Researcher: The surface this nanobody covers is a mostly helical face of a STAS-like domain-containing protein from Pasteurellaceae.

The target is: MNTIIVEDLIGSQIAVSMPLGDKLHEKIIESFSSQEMVELNFINIDTYATPFFNASIGRLLKDYSIIELQEKLKFTNISEGGRNLLNRVIANAIEFYKNPDEIKKYVNELGEV

The starting nanobody is: QVQLQESGGGLVQPGGSLRLSCAASGFTFSSYWMSWVRQAPGEGREWVSSISLSGGSTYYADSVKGRFTIARDNVKNTLYLLMDSLKSDDTAVYYCARVLDLGGKKLSWGQGTQVTVSS

Modeller: Every structure and binding outcome here is a computer prediction, not a measurement. Numbering is sequential along each chain, with no antibody scheme. Initially, CDR1 and CDR2 lie along the target helix around N84 to E95, CDR3 reaches target I66, Q70 and Y106, and the framework meets the target's C-terminal stretch.

Researcher: Are T28K, Y32H, L53F and L102Y likely to make the binder stickier?

Modeller: No, likely less sticky, so the starting design stays. Binder T28 and Y32 originally hydrogen-bond to target N84 and N87, while the leucines rest against target residues including A91 and I90. Disturbed hydrogen bonds or crowding by the new rings could be responsible, but the variant has no reliable placement to check.

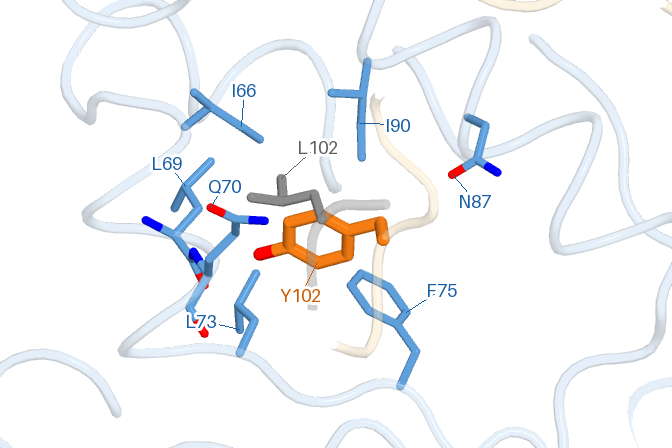
Binder L102Y near target L69, Q70 and I90, with the old side chain gray, the new one orange and target residues blue. These views use one predicted model apiece and draw its polar contacts as dashes; the text goes by what most predictions agree on, which may be fewer bonds.

Researcher: Would W33Q with S50W make the binder better?

Modeller: Probably not; it looks about unchanged and is not kept. Binder Q33 still touches target A91 but gives up tryptophan's hydrogen bond there and its packing against E95 and I103. The binder's new W50 covers target I103 and V107, so one ring may compensate for losing the other.

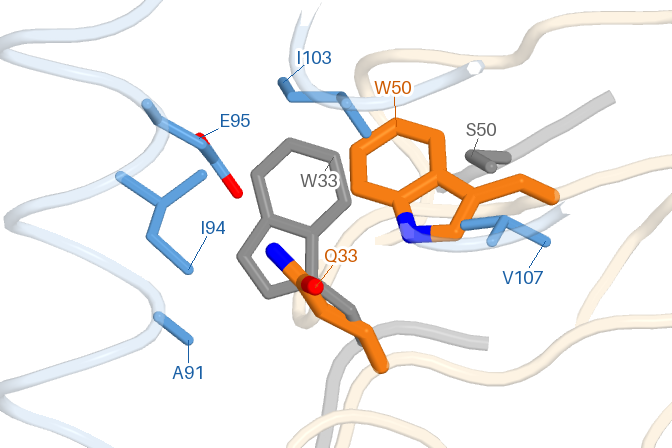
Binder W33Q and S50W with target A91, E95, I103 and V107.

Researcher: Should L100H with G104E be considered a gain-of-binding variant?

Modeller: No, it is predicted to lose binding. Binder L100 sits against target I66, I94 and Y106, a hydrophobic patch that may suit polar histidine poorly. G104E also adds charge and restricts a flexible loop position. Without a dependable pose, the cause remains open.

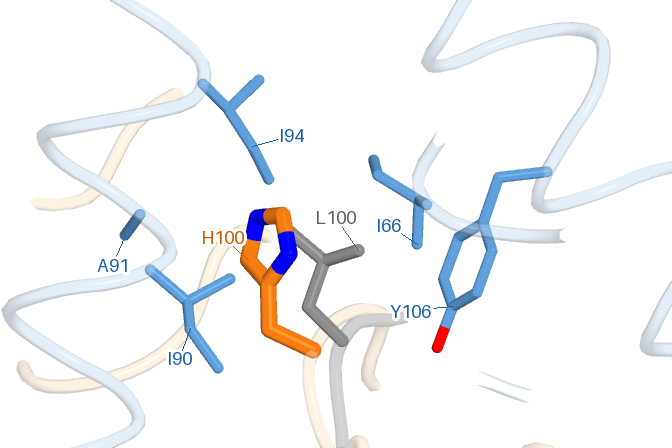
Binder L100H among target I66, I94 and Y106.

Researcher: Do L53S and K106I weaken or strengthen binding?

Modeller: They weaken it in the prediction, and the new contacts are uncertain. Binder L53 lies against target R88 and A91, whereas binder K106 has no consistent partner. I suspect that small, polar serine cannot replace leucine's packing, though neither edit is isolated.

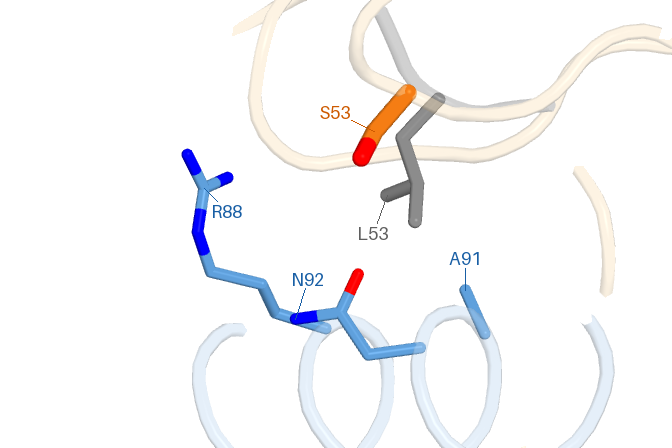
Binder L53S beside target R88, A91 and N92.

Researcher: Tell me if S30D with L100D compromises binding.

Modeller: Yes, predicted binding is compromised, with no clear bound arrangement. Binder S30 has a backbone hydrogen bond with target R88, whose charge might welcome aspartate. At binder position 100, however, aspartate would face the hydrophobic patch, where stripping water from a charge is probably costly.

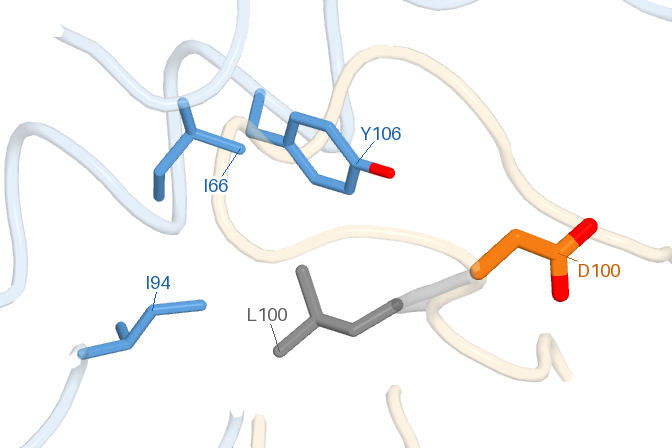
Binder L100D, overlaid on the earlier design's pose, with target I66, I94 and Y106.

Researcher: Are L53F and Y59F likely to make the binder stickier?

Modeller: No, likely less sticky, so the start remains the best design so far. Binder L53 meets target R88 and A91, and binder Y59 meets target P100. Both variants containing F53 fare worse, hinting that a ring fits badly there, but neither has a trustworthy pose, and losing the tyrosine hydroxyl could matter too.

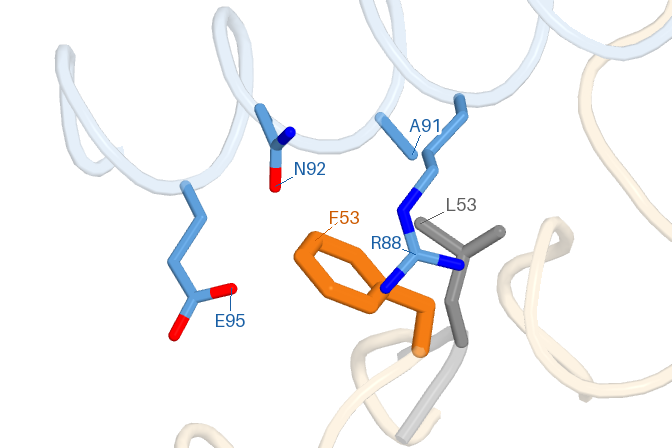
Binder L53F near target R88, A91, N92 and E95.

Researcher: Would L100F with D101E make the binder better?

Modeller: Probably, yes, by a large margin, and both edits carry forward. Binder F100 meets target I66, I94 and Y106 as leucine does, but its broader ring may fill the patch more fully. Binder E101 keeps the salt bridge to target R83 and adds a backbone hydrogen bond with Q70, while binder G103 loses its own. Either edit, or both, could supply the gain.

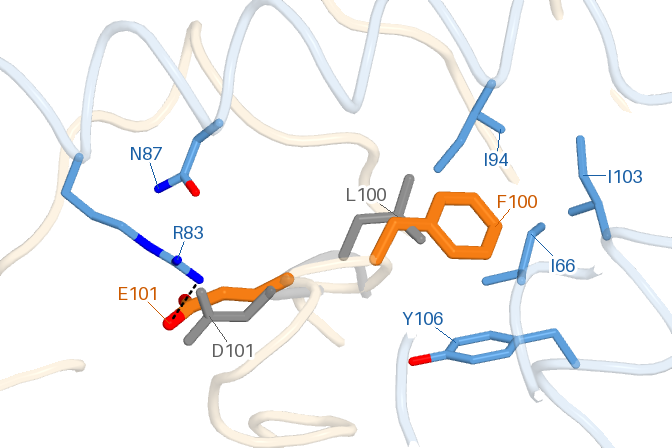
Binder L100F and D101E with target I66, R83, I94 and Y106.

Researcher: Should adding S31T, L53I, G103N and K106R be considered a gain for binding?

Modeller: Yes, the variant gains predicted binding and becomes the best design so far. Binder T31 reaches target N87 as well as R88, and binder I53 retains target A91. In CDR3, N103 replaces glycine's glancing contacts with packing against target F75 and a hydrogen bond to its backbone, a natural job for an amide beside a strand. Binder R106 trades contact with target Q70 for a salt bridge to E71. The contributions cannot be separated.

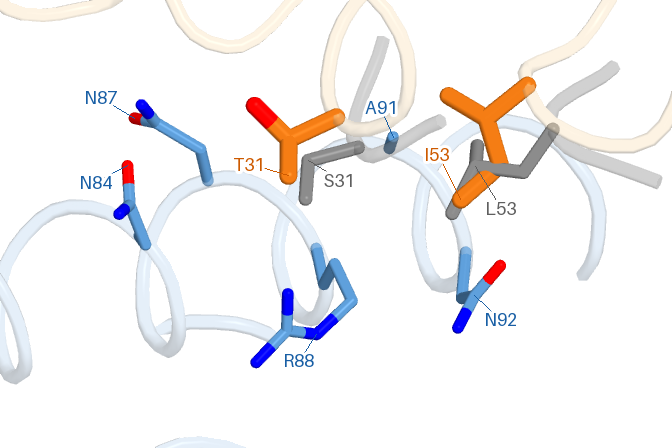
Binder S31T and L53I along target N87, R88 and A91.

Researcher: Do W33Y and N103V weaken or strengthen binding?

Modeller: They are expected to weaken it greatly, and are dropped. Binder Y33 still touches target A91 and I103 but no longer reaches I94 or E95. Binder V103 contacts target F75, I78 and R83. The hydrogen bonds to the backbones of target A91 and F75 both disappear, suggesting that valine's added packing is a poor exchange.

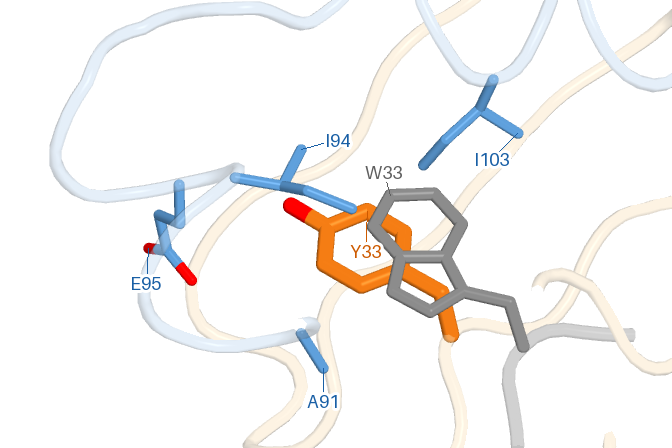
Binder W33Y with target A91, I94, E95 and I103.

Researcher: Tell me if G104V with R106K compromises binding.

Modeller: It doesn't; it strengthens modelled binding, giving a new best design so far. Binder V104 makes a backbone hydrogen bond with target Q70, which glycine only grazes. Restoring binder K106 removes that position's salt bridge to target E71, but the neighbouring binder K105 takes it over. The pair may settle CDR3 into a more favorable shape.

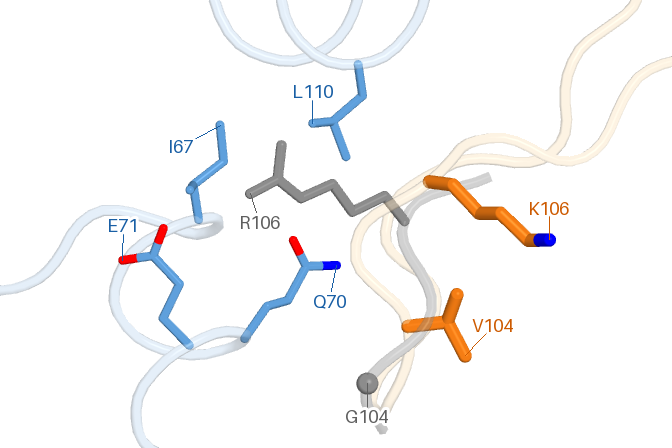
Binder R106K and G104V near target Q70, E71 and L110.

Researcher: Are T31S, I53L, F100G and N103G likely to make the binder stickier?

Modeller: No, likely far less sticky, and its position on the target is unresolved. F100G removes the ring lying against target I66, I94, I103 and Y106. The other edits restore starting residues, sacrificing the amide that bonds to target F75. Emptying the hydrophobic patch plausibly contributes.

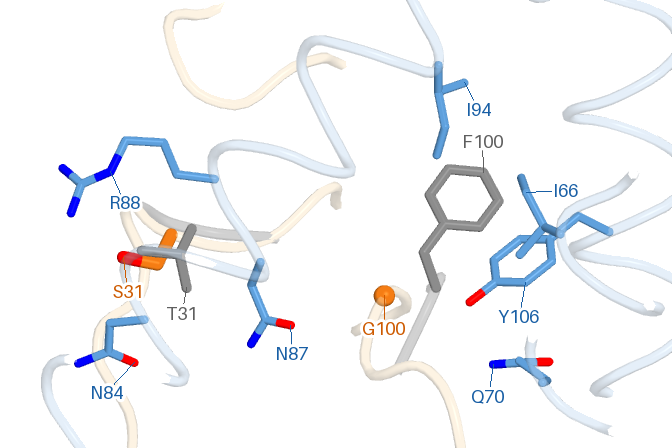
Binder F100G and T31S with target I66, R88, I94 and Y106.

Researcher: Would T31D with N103G make the binder better?

Modeller: Probably not; it looks far worse. Binder D31 turns simple packing against target R88 into a salt bridge, but nearby binder T28 loses target N84, and binder Y32 stops packing against target N87. Glycine at binder position 103 also lets go of target F75. The new charge pair apparently cannot cover those losses.

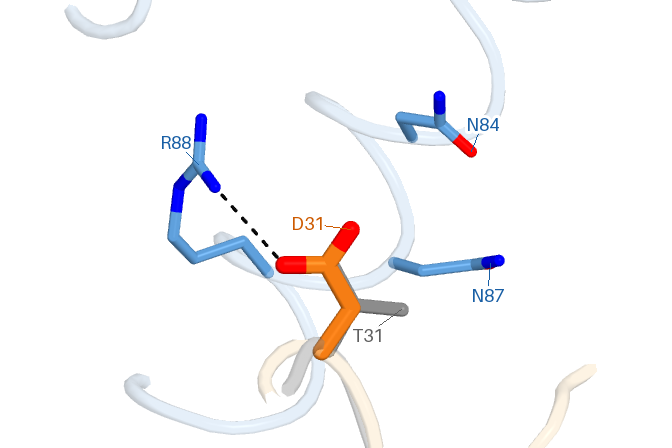
Binder T31D beside target N84, N87 and R88.

Researcher: Should S35L with V104I be considered a gain-of-binding variant?

Modeller: No, its computed binding falls sharply. Binder I104 preserves the backbone hydrogen bond with target Q70, and binder L35 presses against target V107, which serine hardly reaches. Yet hydrogen bonds from binder W47 to target N108 and binder S52 to target E95 vanish. Leucine may wedge the surfaces apart, although isoleucine could also play a part.

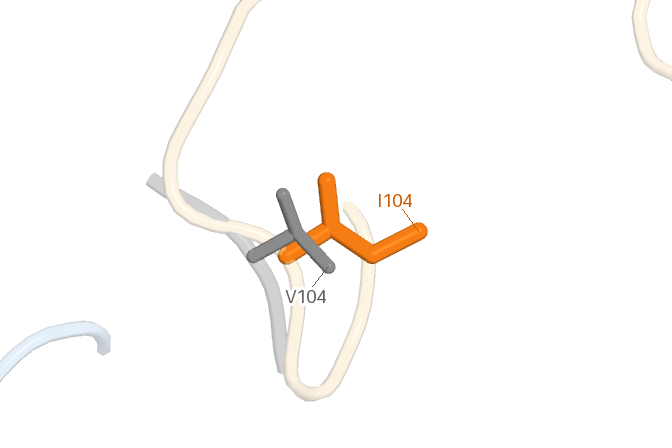
Binder V104I, with no target residue near enough to be drawn.

Researcher: Do T28S, S50R, S57R and F100Y weaken or strengthen binding?

Modeller: They weaken predicted binding severely, leaving no credible pose. Binder T28 and S57 normally hydrogen-bond to target N84 and E95, and both bonds are at risk. S50R brings a charge toward target I103 and V107, while F100Y brings a hydroxyl to the hydrophobic patch. Any of these could hurt.

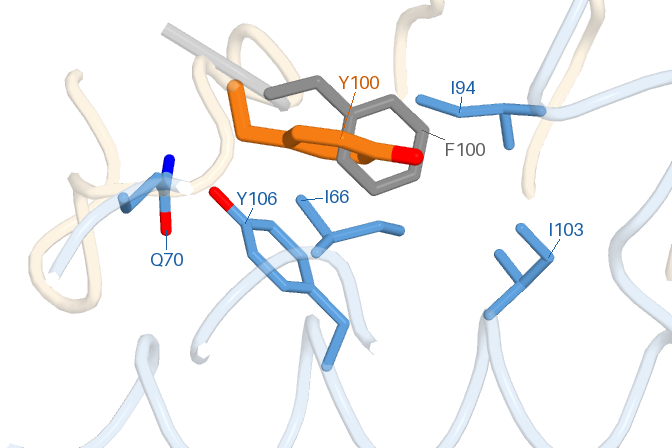
Binder F100Y, superimposed on the earlier design's pose, with target I66, I94, I103 and Y106.

Researcher: Tell me if S35A with S57M compromises binding.

Modeller: Yes, binding is expected to suffer. Binder A35, like serine, only brushes target V107. Binder M57 stays against target E95 but loses the hydrogen bond, and binder S52 loses its hold there too. That carboxylate seems to prefer small hydroxyl partners.

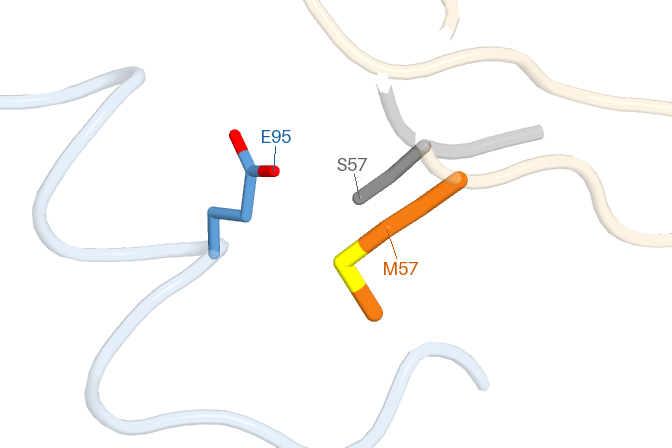
Binder S57M next to target E95.

Researcher: Are W33Y, F100N, L102I and K105G likely to make the binder stickier?

Modeller: No, likely much less sticky. The edits remove the indole that bonds to target A91, put an amide at the hydrophobic patch, reshape the side chain touching target F75, L86 and I90, and delete the charge paired with target E71. With no reliable pose, blame cannot be divided.

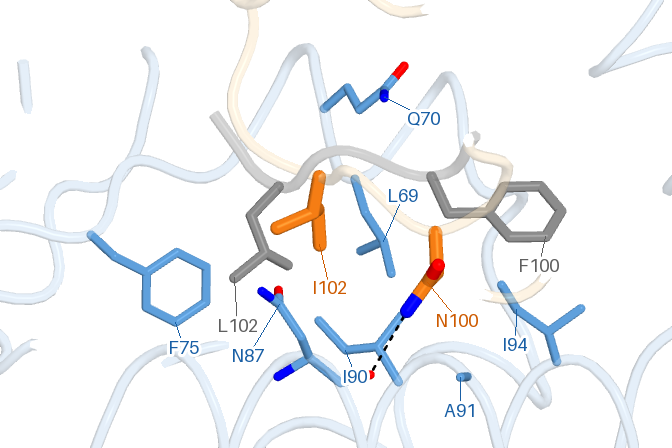
Binder F100N and L102I near target F75, I90 and I94.

Researcher: Which design is best overall?

Modeller: The one carrying S31T, L53I, L100F, D101E, G103N and G104V, with binder position 106 back at lysine. It is predicted to bind far better than the start, and its interface is modelled with confidence.

Its sequence is: QVQLQESGGGLVQPGGSLRLSCAASGFTFSTYWMSWVRQAPGEGREWVSSISISGGSTYYADSVKGRFTIARDNVKNTLYLLMDSLKSDDTAVYYCARVFELNVKKLSWGQGTQVTVSS

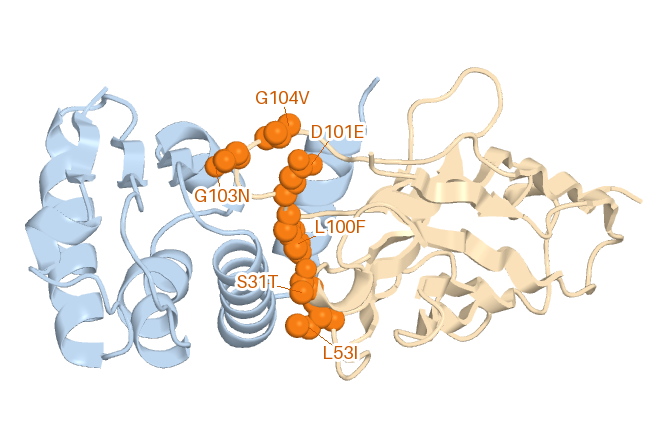
The whole final complex, with the target pale blue, the binder pale orange and side chains that differ from the start as orange spheres.

Researcher: What does this target want from a binder?

Modeller: The edits come in groups, so individual preferences are inferences. In CDR3, the predictions favor a nonpolar ring, F100, against target I66, I94, I103 and Y106, with aliphatic L102 against target F75, L86 and I90. Around these, they favor binder E101 and V104 making backbone hydrogen bonds with target Q70, the amide of binder N103 reaching the backbone of target F75, and a positive side chain, binder K105, beside target E71.

In the other loops, they favor binder W33 bonding to target A91, threonine at binder 31, an aliphatic residue at 53, and serines at 52 and 57 for target E95. Binder T28 and Y32 retain hydrogen bonds to target N84 and N87, while framework W47 covers target K104 and V107.

The predictions disfavor variants with glycine or polar groups at binder position 100, tyrosine at 33, serine or phenylalanine at 53, or long side chains at 57. They also argue against gaining a salt bridge or extra packing at the cost of the hydrogen bonds to target F75, N84 or E95.